The target was a tyrosine-specific protein phosphatase domain-containing protein from an unclassified Bradyrhizobium. The site was a mostly helical surface with a short loop, mixing charged and hydrophobic side chains.

Target sequence: MRERWAAGQLTADHALELMRESYRNYIRRQTPRFRALFDHLTGDHAPLVIHCTAGKDRTGVACALVLVALDVDDDIIMEDYLLTNQYFRRDAAAHPELPRDVLEAIGTVQASFLAAALDTIRQDYGDLEAYLRDGLGVDGAAREALKQRYLTG

The binder was a 121-residue nanobody (VHH), numbered sequentially rather than by an antibody scheme.

Starting sequence: EVQLVESGGGLVQAGGFLRLSCELRGSTFDYASVAWFRQAPGKEREFVAGMGIGTKYAEFVKGRFTISRDNAKSTVYLQMSSLKPEDTAIYFCARSPIFKNLYRPESYEYWGRGTQVTVSS

This is the structural model for those sequences.
Amino acid sequence: MRERWAAGQLTADHALELMRESYRNYIRRQTPRFRALFDHLTGDHAPLVIHCTAGKDRTGVACALVLVALDVDDDIIMEDYLLTNQYFRRDAAAHPELPRDVLEAIGTVQASFLAAALDTIRQDYGDLEAYLRDGLGVDGAAREALKQRYLTG
Amino acid sequence: EVQLVESGGGLVQAGGFLRLSCELRGSTFDYASVAWFRQAPGKEREFVAGMGIGTKYAEFVKGRFTISRDNAKSTVYLQMSSLKPEDTAIYFCARSPIFKNLYRPESYEYWGRGTQVTVSS
């Protein structure tokens, strides 16, 4: 993205598509990191609280995947994901040389970014349950353990 | 004009199979949530299957139906197997550009006209 800024060819639409491609690559390249997170959540003696404020994009996908494993409703997952926009405005301000519409594209999280990750999961693994099981090592027993630990019933 | 066009319905014997298709026409953007609903005569429209962030099925499906999507073809499918007379209904495709509660008809902005599925005993 920095190289395209120097070339002067970046538009808001290009920035949005670059963000979507980054989310696809989180699935294709960063699944081992998500797997390590889930191994920690299921194998630790103490519950881990995930804070999305450490990073907006990869952390946001990780949090969404945890909420999916817990069977949280889609609207709650999306509200949680988009809440990042209240906490992550510092990254937008780090590039004052960019047009405002480009800053908005790269400086926020958007529903279409998360959708790109989810579509990649479906394309590469078939469905989200297969991704949890095969990509993240989260089988039915692990999901039940997560629900027992993090949900009240 | 955005149109959802369902196809693949028809008459089938109990225990049979159908594959419903729902093609998006008149638009190039992807939808975040897609679902199938059905309505039998004299009954309210009820959720069958939906795909948003996750995939959800109504309890009565019990593994008999599978929802899927092909974004390159802008098409959503419902693979139906082990069909029962109780599955007789008009099946509607629904889509929303944003992620919402999959079970609620109010979550969806766009609806097809429906395709009839009739299962004879």

All structures and binding outcomes here were computed, and none was measured. Each design was made from and compared with the best one so far, the baseline. Edited residues always belong to the binder, and the residues they touch to the target.

The first design carried G52F/I53T/K56R in CDR2. The starting binder could not be placed reliably on the target, so the old residues had no assignable contacts. Predicted affinity was compromised, and the pose stayed too uncertain to show why.

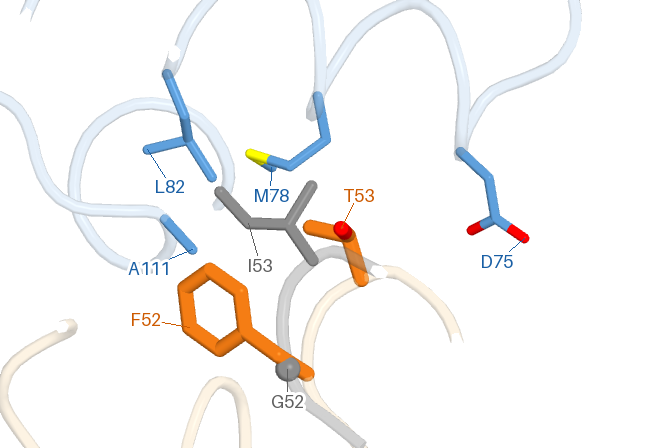
An overlay shows G52F/I53T near target D75, M78, L82 and A111, with old side chains gray, new ones orange and target residues blue. The close-ups each come from a single predicted structure, whose polar contacts are dashed; the text goes by what most predictions agree on, which may be fewer bonds.

G52Y/G54D replaced two glycines in the same unplaced loop. The model indicated a weaker interface, again without a dependable pose to explain it.

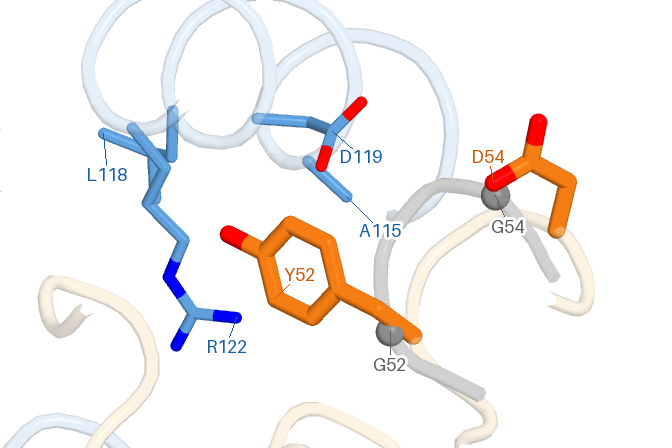
An overlay shows G52Y/G54D near target A115, L118, D119 and R122.

N101M changed a CDR3 asparagine whose partners were likewise unknown. Predicted affinity went down, and the binder's position remained unresolved.

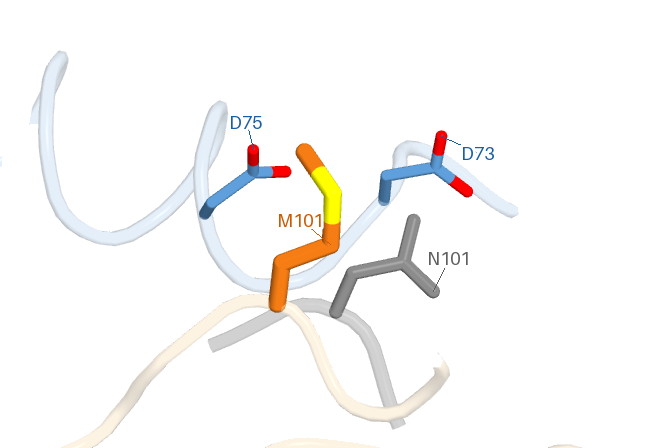
N101M is shown with target D73 and D75.

I53M/G54Q altered two CDR2 residues with no defined contacts. Binding was expected to be far better, and this design became the baseline. In a now credible pose, M53 lay against target D74, I77, M78 and L118, with a backbone hydrogen bond to D74. Q54 rested on V68 and hydrogen-bonded to D74 and the backbone of V72. Hydrophobic packing beside directional polar bonds probably anchored the loop, though neither edit was tested alone here.

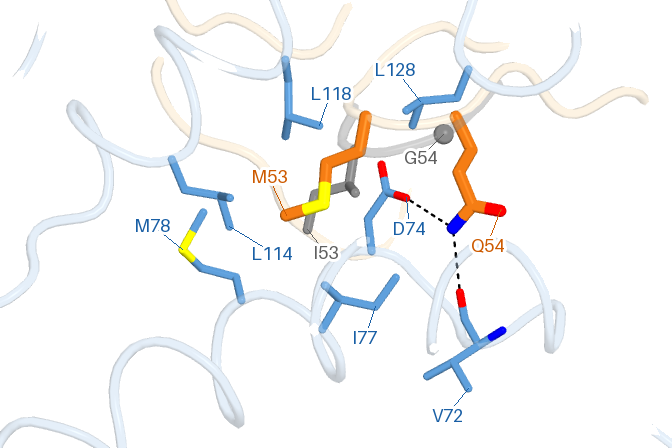
I53M/G54Q is shown with target V72, D74, I77, M78 and L118.

L102N replaced a CDR3 leucine that grazed target D74. Predicted binding deteriorated. N102 only brushed D75, although binder Q54 gained a backbone hydrogen bond to D74 and binder K56 a salt bridge to D73. These contacts did not explain the decline.

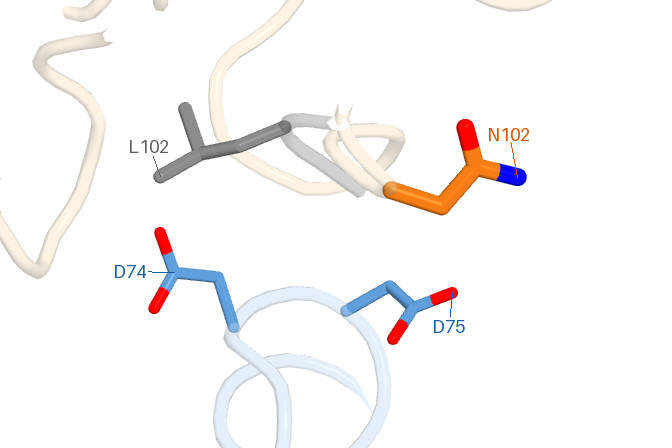
L102N is shown with target D74 and D75.

Q54Y/N101K removed the glutamine engaging target V68, V72 and D74, and an asparagine lightly touching D73 and D75. Computed affinity was severely compromised, and the pose became unreliable. A bulky ring may have been unable to reproduce the glutamine's hydrogen bonds, but the lysine could also have contributed.

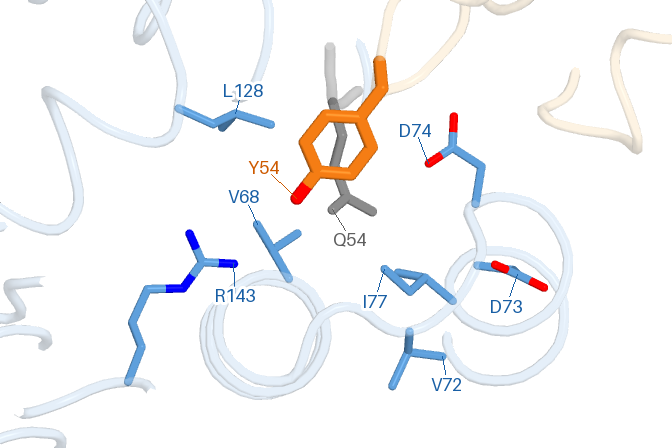
Q54Y is shown with target V68, V72, D73 and D74.

Y31F/M51L changed a CDR1 tyrosine resting on target A115 and a CDR2 methionine with no consistent partner. The model left interface strength about the same, and the baseline was kept. F31 lay against S112 and A115, while L51 made no regular contact, suggesting that the tyrosine hydroxyl mattered little.

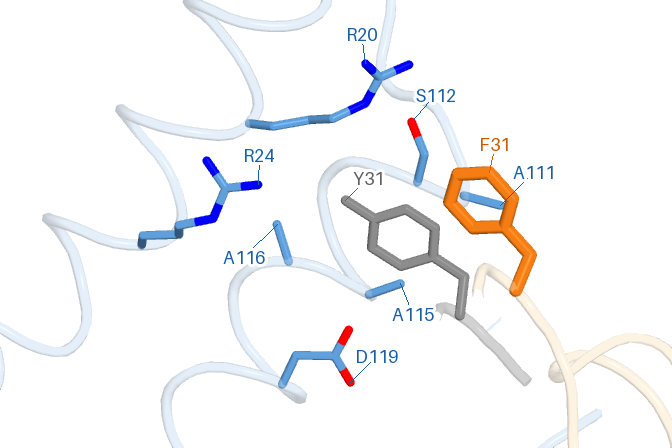
Y31F is shown with target A111, S112, A115 and D119.

G52R put a long, charged side chain on a glycine whose backbone hydrogen-bonded to target R122. Predicted affinity fell sharply, and the binder lost its defined placement. Crowding or repulsion from R122 could have been responsible.

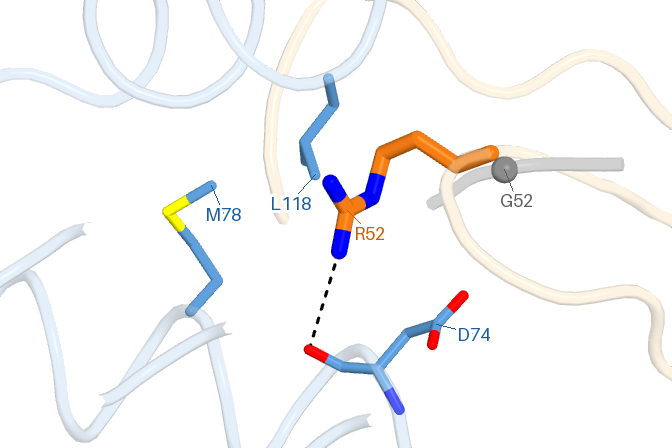
G52R is shown with target D74, M78 and L118.

G52L tried an uncharged side chain on that same R122-bonded glycine. Binding was expected to be far poorer, again with no trustworthy pose. Charge alone therefore seemed an insufficient explanation: the loop probably needed glycine's small size or backbone freedom, consistent with the earlier designs carrying aromatics there.

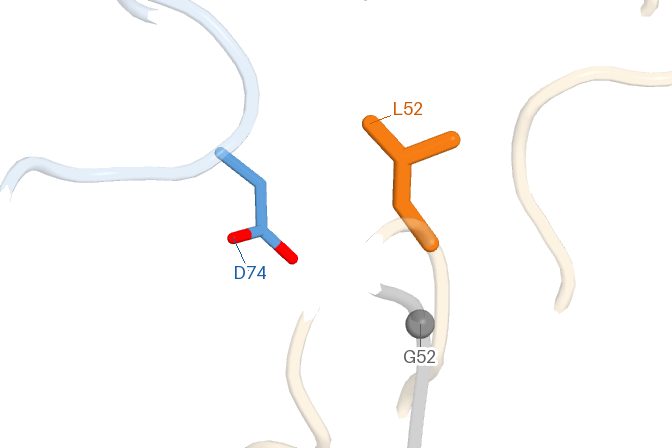
G52L is shown with target D74.

M51L/K100N changed the methionine that lacked a steady partner and a CDR3 lysine skimming target D74 and D75. Predicted binding improved, and both edits entered the baseline. L51 and N100 were no more engaged than their predecessors, but binder Q54 gained a backbone hydrogen bond to D74. A subtle loop adjustment was plausible, without clear credit to either edit.

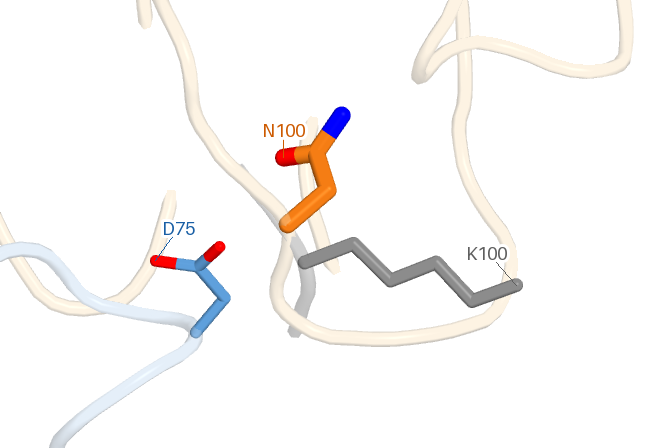
K100N is shown with target D75.

F99W enlarged a CDR3 ring seated on target M78, A115 and L118. Computed affinity was reduced. W99 kept the same partners, so the contacts offered no explanation, though the patch may have fitted the smaller ring better.

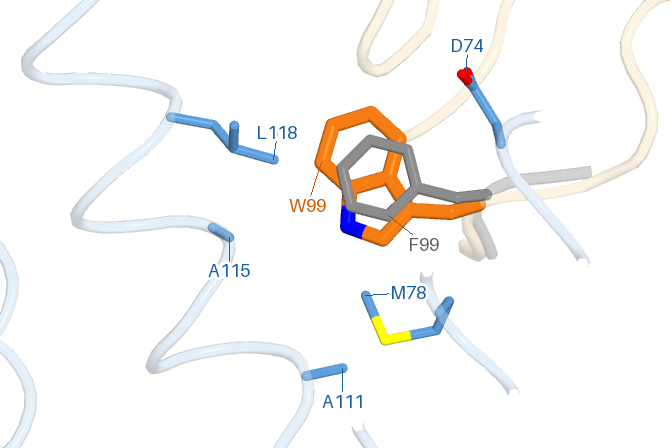
F99W is shown with target M78, A115 and L118.

N100R/N101R replaced two asparagines in marginal contact, the first with target D74 and D75, the second with D73 and D75. The model indicated a much weaker interface. R100 stayed peripheral, yet R101 packed against D73 and D75 and formed salt bridges with both. The cost of desolvating and ordering adjacent arginines may have outweighed those pairings.

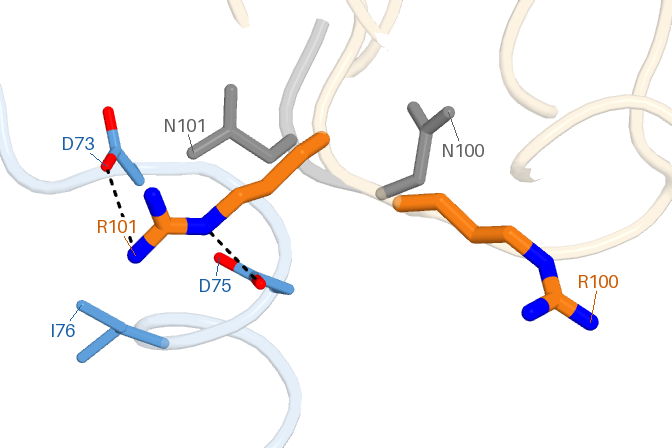
N100R/N101R is shown with target D73, D75 and I76.

M53K/T55S/N101G changed the methionine lying on target D74, I77, M78 and L118, a threonine without a stable contact, and the asparagine brushing D73 and D75. Predicted affinity dropped steeply, and no reliable pose remained. Placing lysine's charge in a largely hydrophobic patch was a plausible cause, though the edits were not separated.

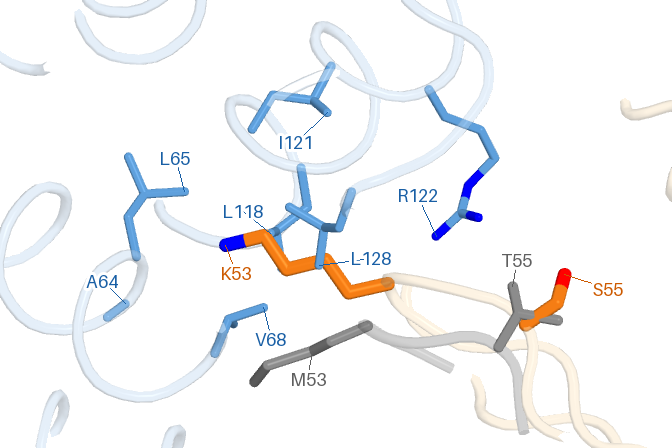
An overlay shows M53K/T55S near target V68, L118, I121 and R122.

D30N/P97S/N100K altered two residues lacking steady contacts, in CDR1 and CDR3, and restored lysine where asparagine skimmed target D74 and D75. Binding was expected to be better, and all three edits were carried forward. N30 packed against A115 and D119 and hydrogen-bonded to D119, while S97 stayed unengaged and K100 peripheral. Binder Y31 gained packing on A111 and S112, and Q54 on D74, while F99 lost A115. Removing a negative charge near target D119 probably helped, but that edit was not isolated.

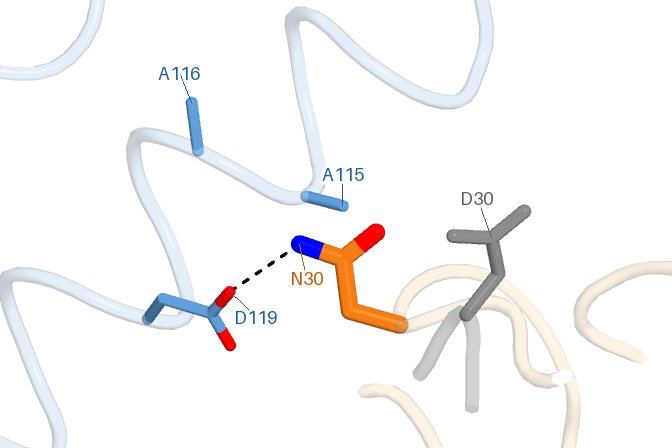
D30N is shown with target A115, A116 and D119.

M53I restored the original isoleucine where methionine touched target D74, I77, M78 and L118. Predicted binding improved, making this the baseline. I53 kept those partners and the backbone hydrogen bond to D74, and added another to R122. Binder F99 regained A115, and L102 settled against D74 as Q54 lost its packing there. The stiffer, branched side chain may have positioned the backbone better. In hindsight, this pointed to glutamine as the useful half of I53M/G54Q.

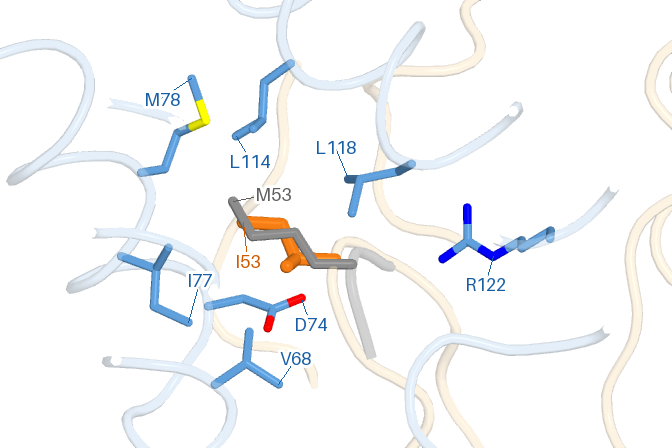
M53I is shown with target D74, I77, M78, L118 and R122.

Y31V/Q54R/N101K changed all three loops. Y31 had rested on target A111 and S112, Q54 had engaged V68, V72 and D74, and N101 by now hydrogen-bonded to D73 and D75. Computed affinity was compromised. New salt bridges joined R54 to D74, K101 to D73 and D75, and binder R69 to D119. However, V31 only grazed S112 and A115, binder N30 lost its hydrogen bond to D119, and L102 its packing on D74. The added charge pairs apparently did not repay those losses.

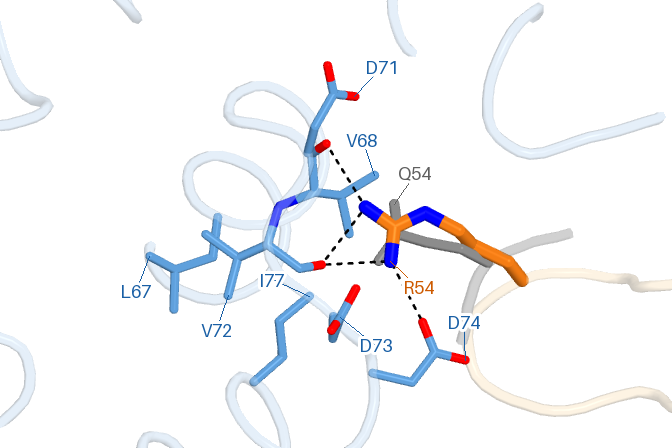
Q54R is shown with target V68, D71, V72 and D74.

Y31R alone replaced the ring lying on target A111 and S112. The model indicated a greatly weakened interface. R31 made only glancing contact with A115 and D119, binder N30 lost its bond to D119, and binder I98 came away from A111. Together with the phenylalanine and valine designs, this suggested that an aromatic ring here supported the neighboring contacts.

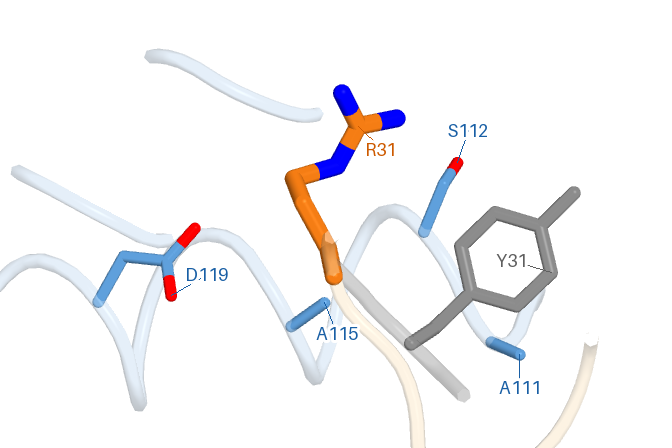
Y31R is shown with target A111, S112, A115 and D119.

The best design overall was the baseline reached with M53I. After the two reversions, it differed from the start by D30N/M51L/G54Q/P97S, with a confidently modelled interface and far better predicted binding.

Final sequence: EVQLVESGGGLVQAGGFLRLSCELRGSTFNYASVAWFRQAPGKEREFVAGLGIQTKYAEFVKGRFTISRDNAKSTVYLQMSSLKPEDTAIYFCARSSIFKNLYRPESYEYWGRGTQVTVSS

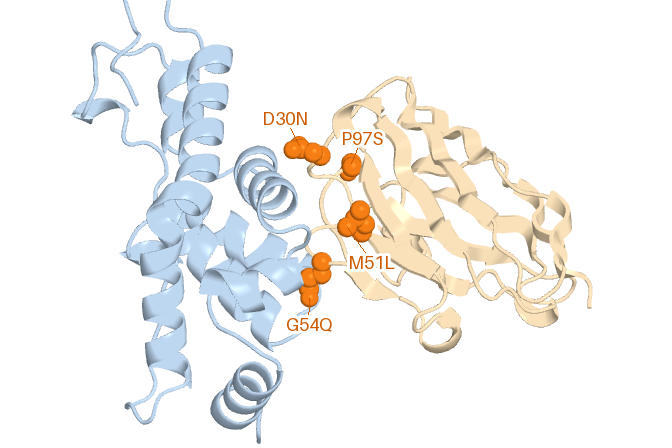
The final complex is shown with the target pale blue, the binder pale orange and side chains differing from the start as orange spheres.

The predictions favored a hydrophobic center edged by neutral hydrogen-bonding groups. Binder I53 and F99 covered the patch formed by target I77, M78, A115 and L118, with isoleucine preferred to methionine and phenylalanine to tryptophan. An aromatic ring at binder position 31, alongside I98, extended the packing toward target A111 and S112, while L102 lay against D74. Position 52 favored glycine, its backbone bonded to target R122. Binder amides met the acidic rim: N30 at D119, Q54 at D74 and the V72 backbone, and N101 at D73 and D75.

The predictions disfavored bulky side chains at binder position 52, arginine at 31, asparagine at 102 and probably charge at 53. Although binder K56 paired with target D71, every design placing arginine or lysine at 54 or 101 was predicted to bind worse, even when salt bridges formed. Those edits always came with others, but neutral amides remained the better-supported choice opposite these aspartates.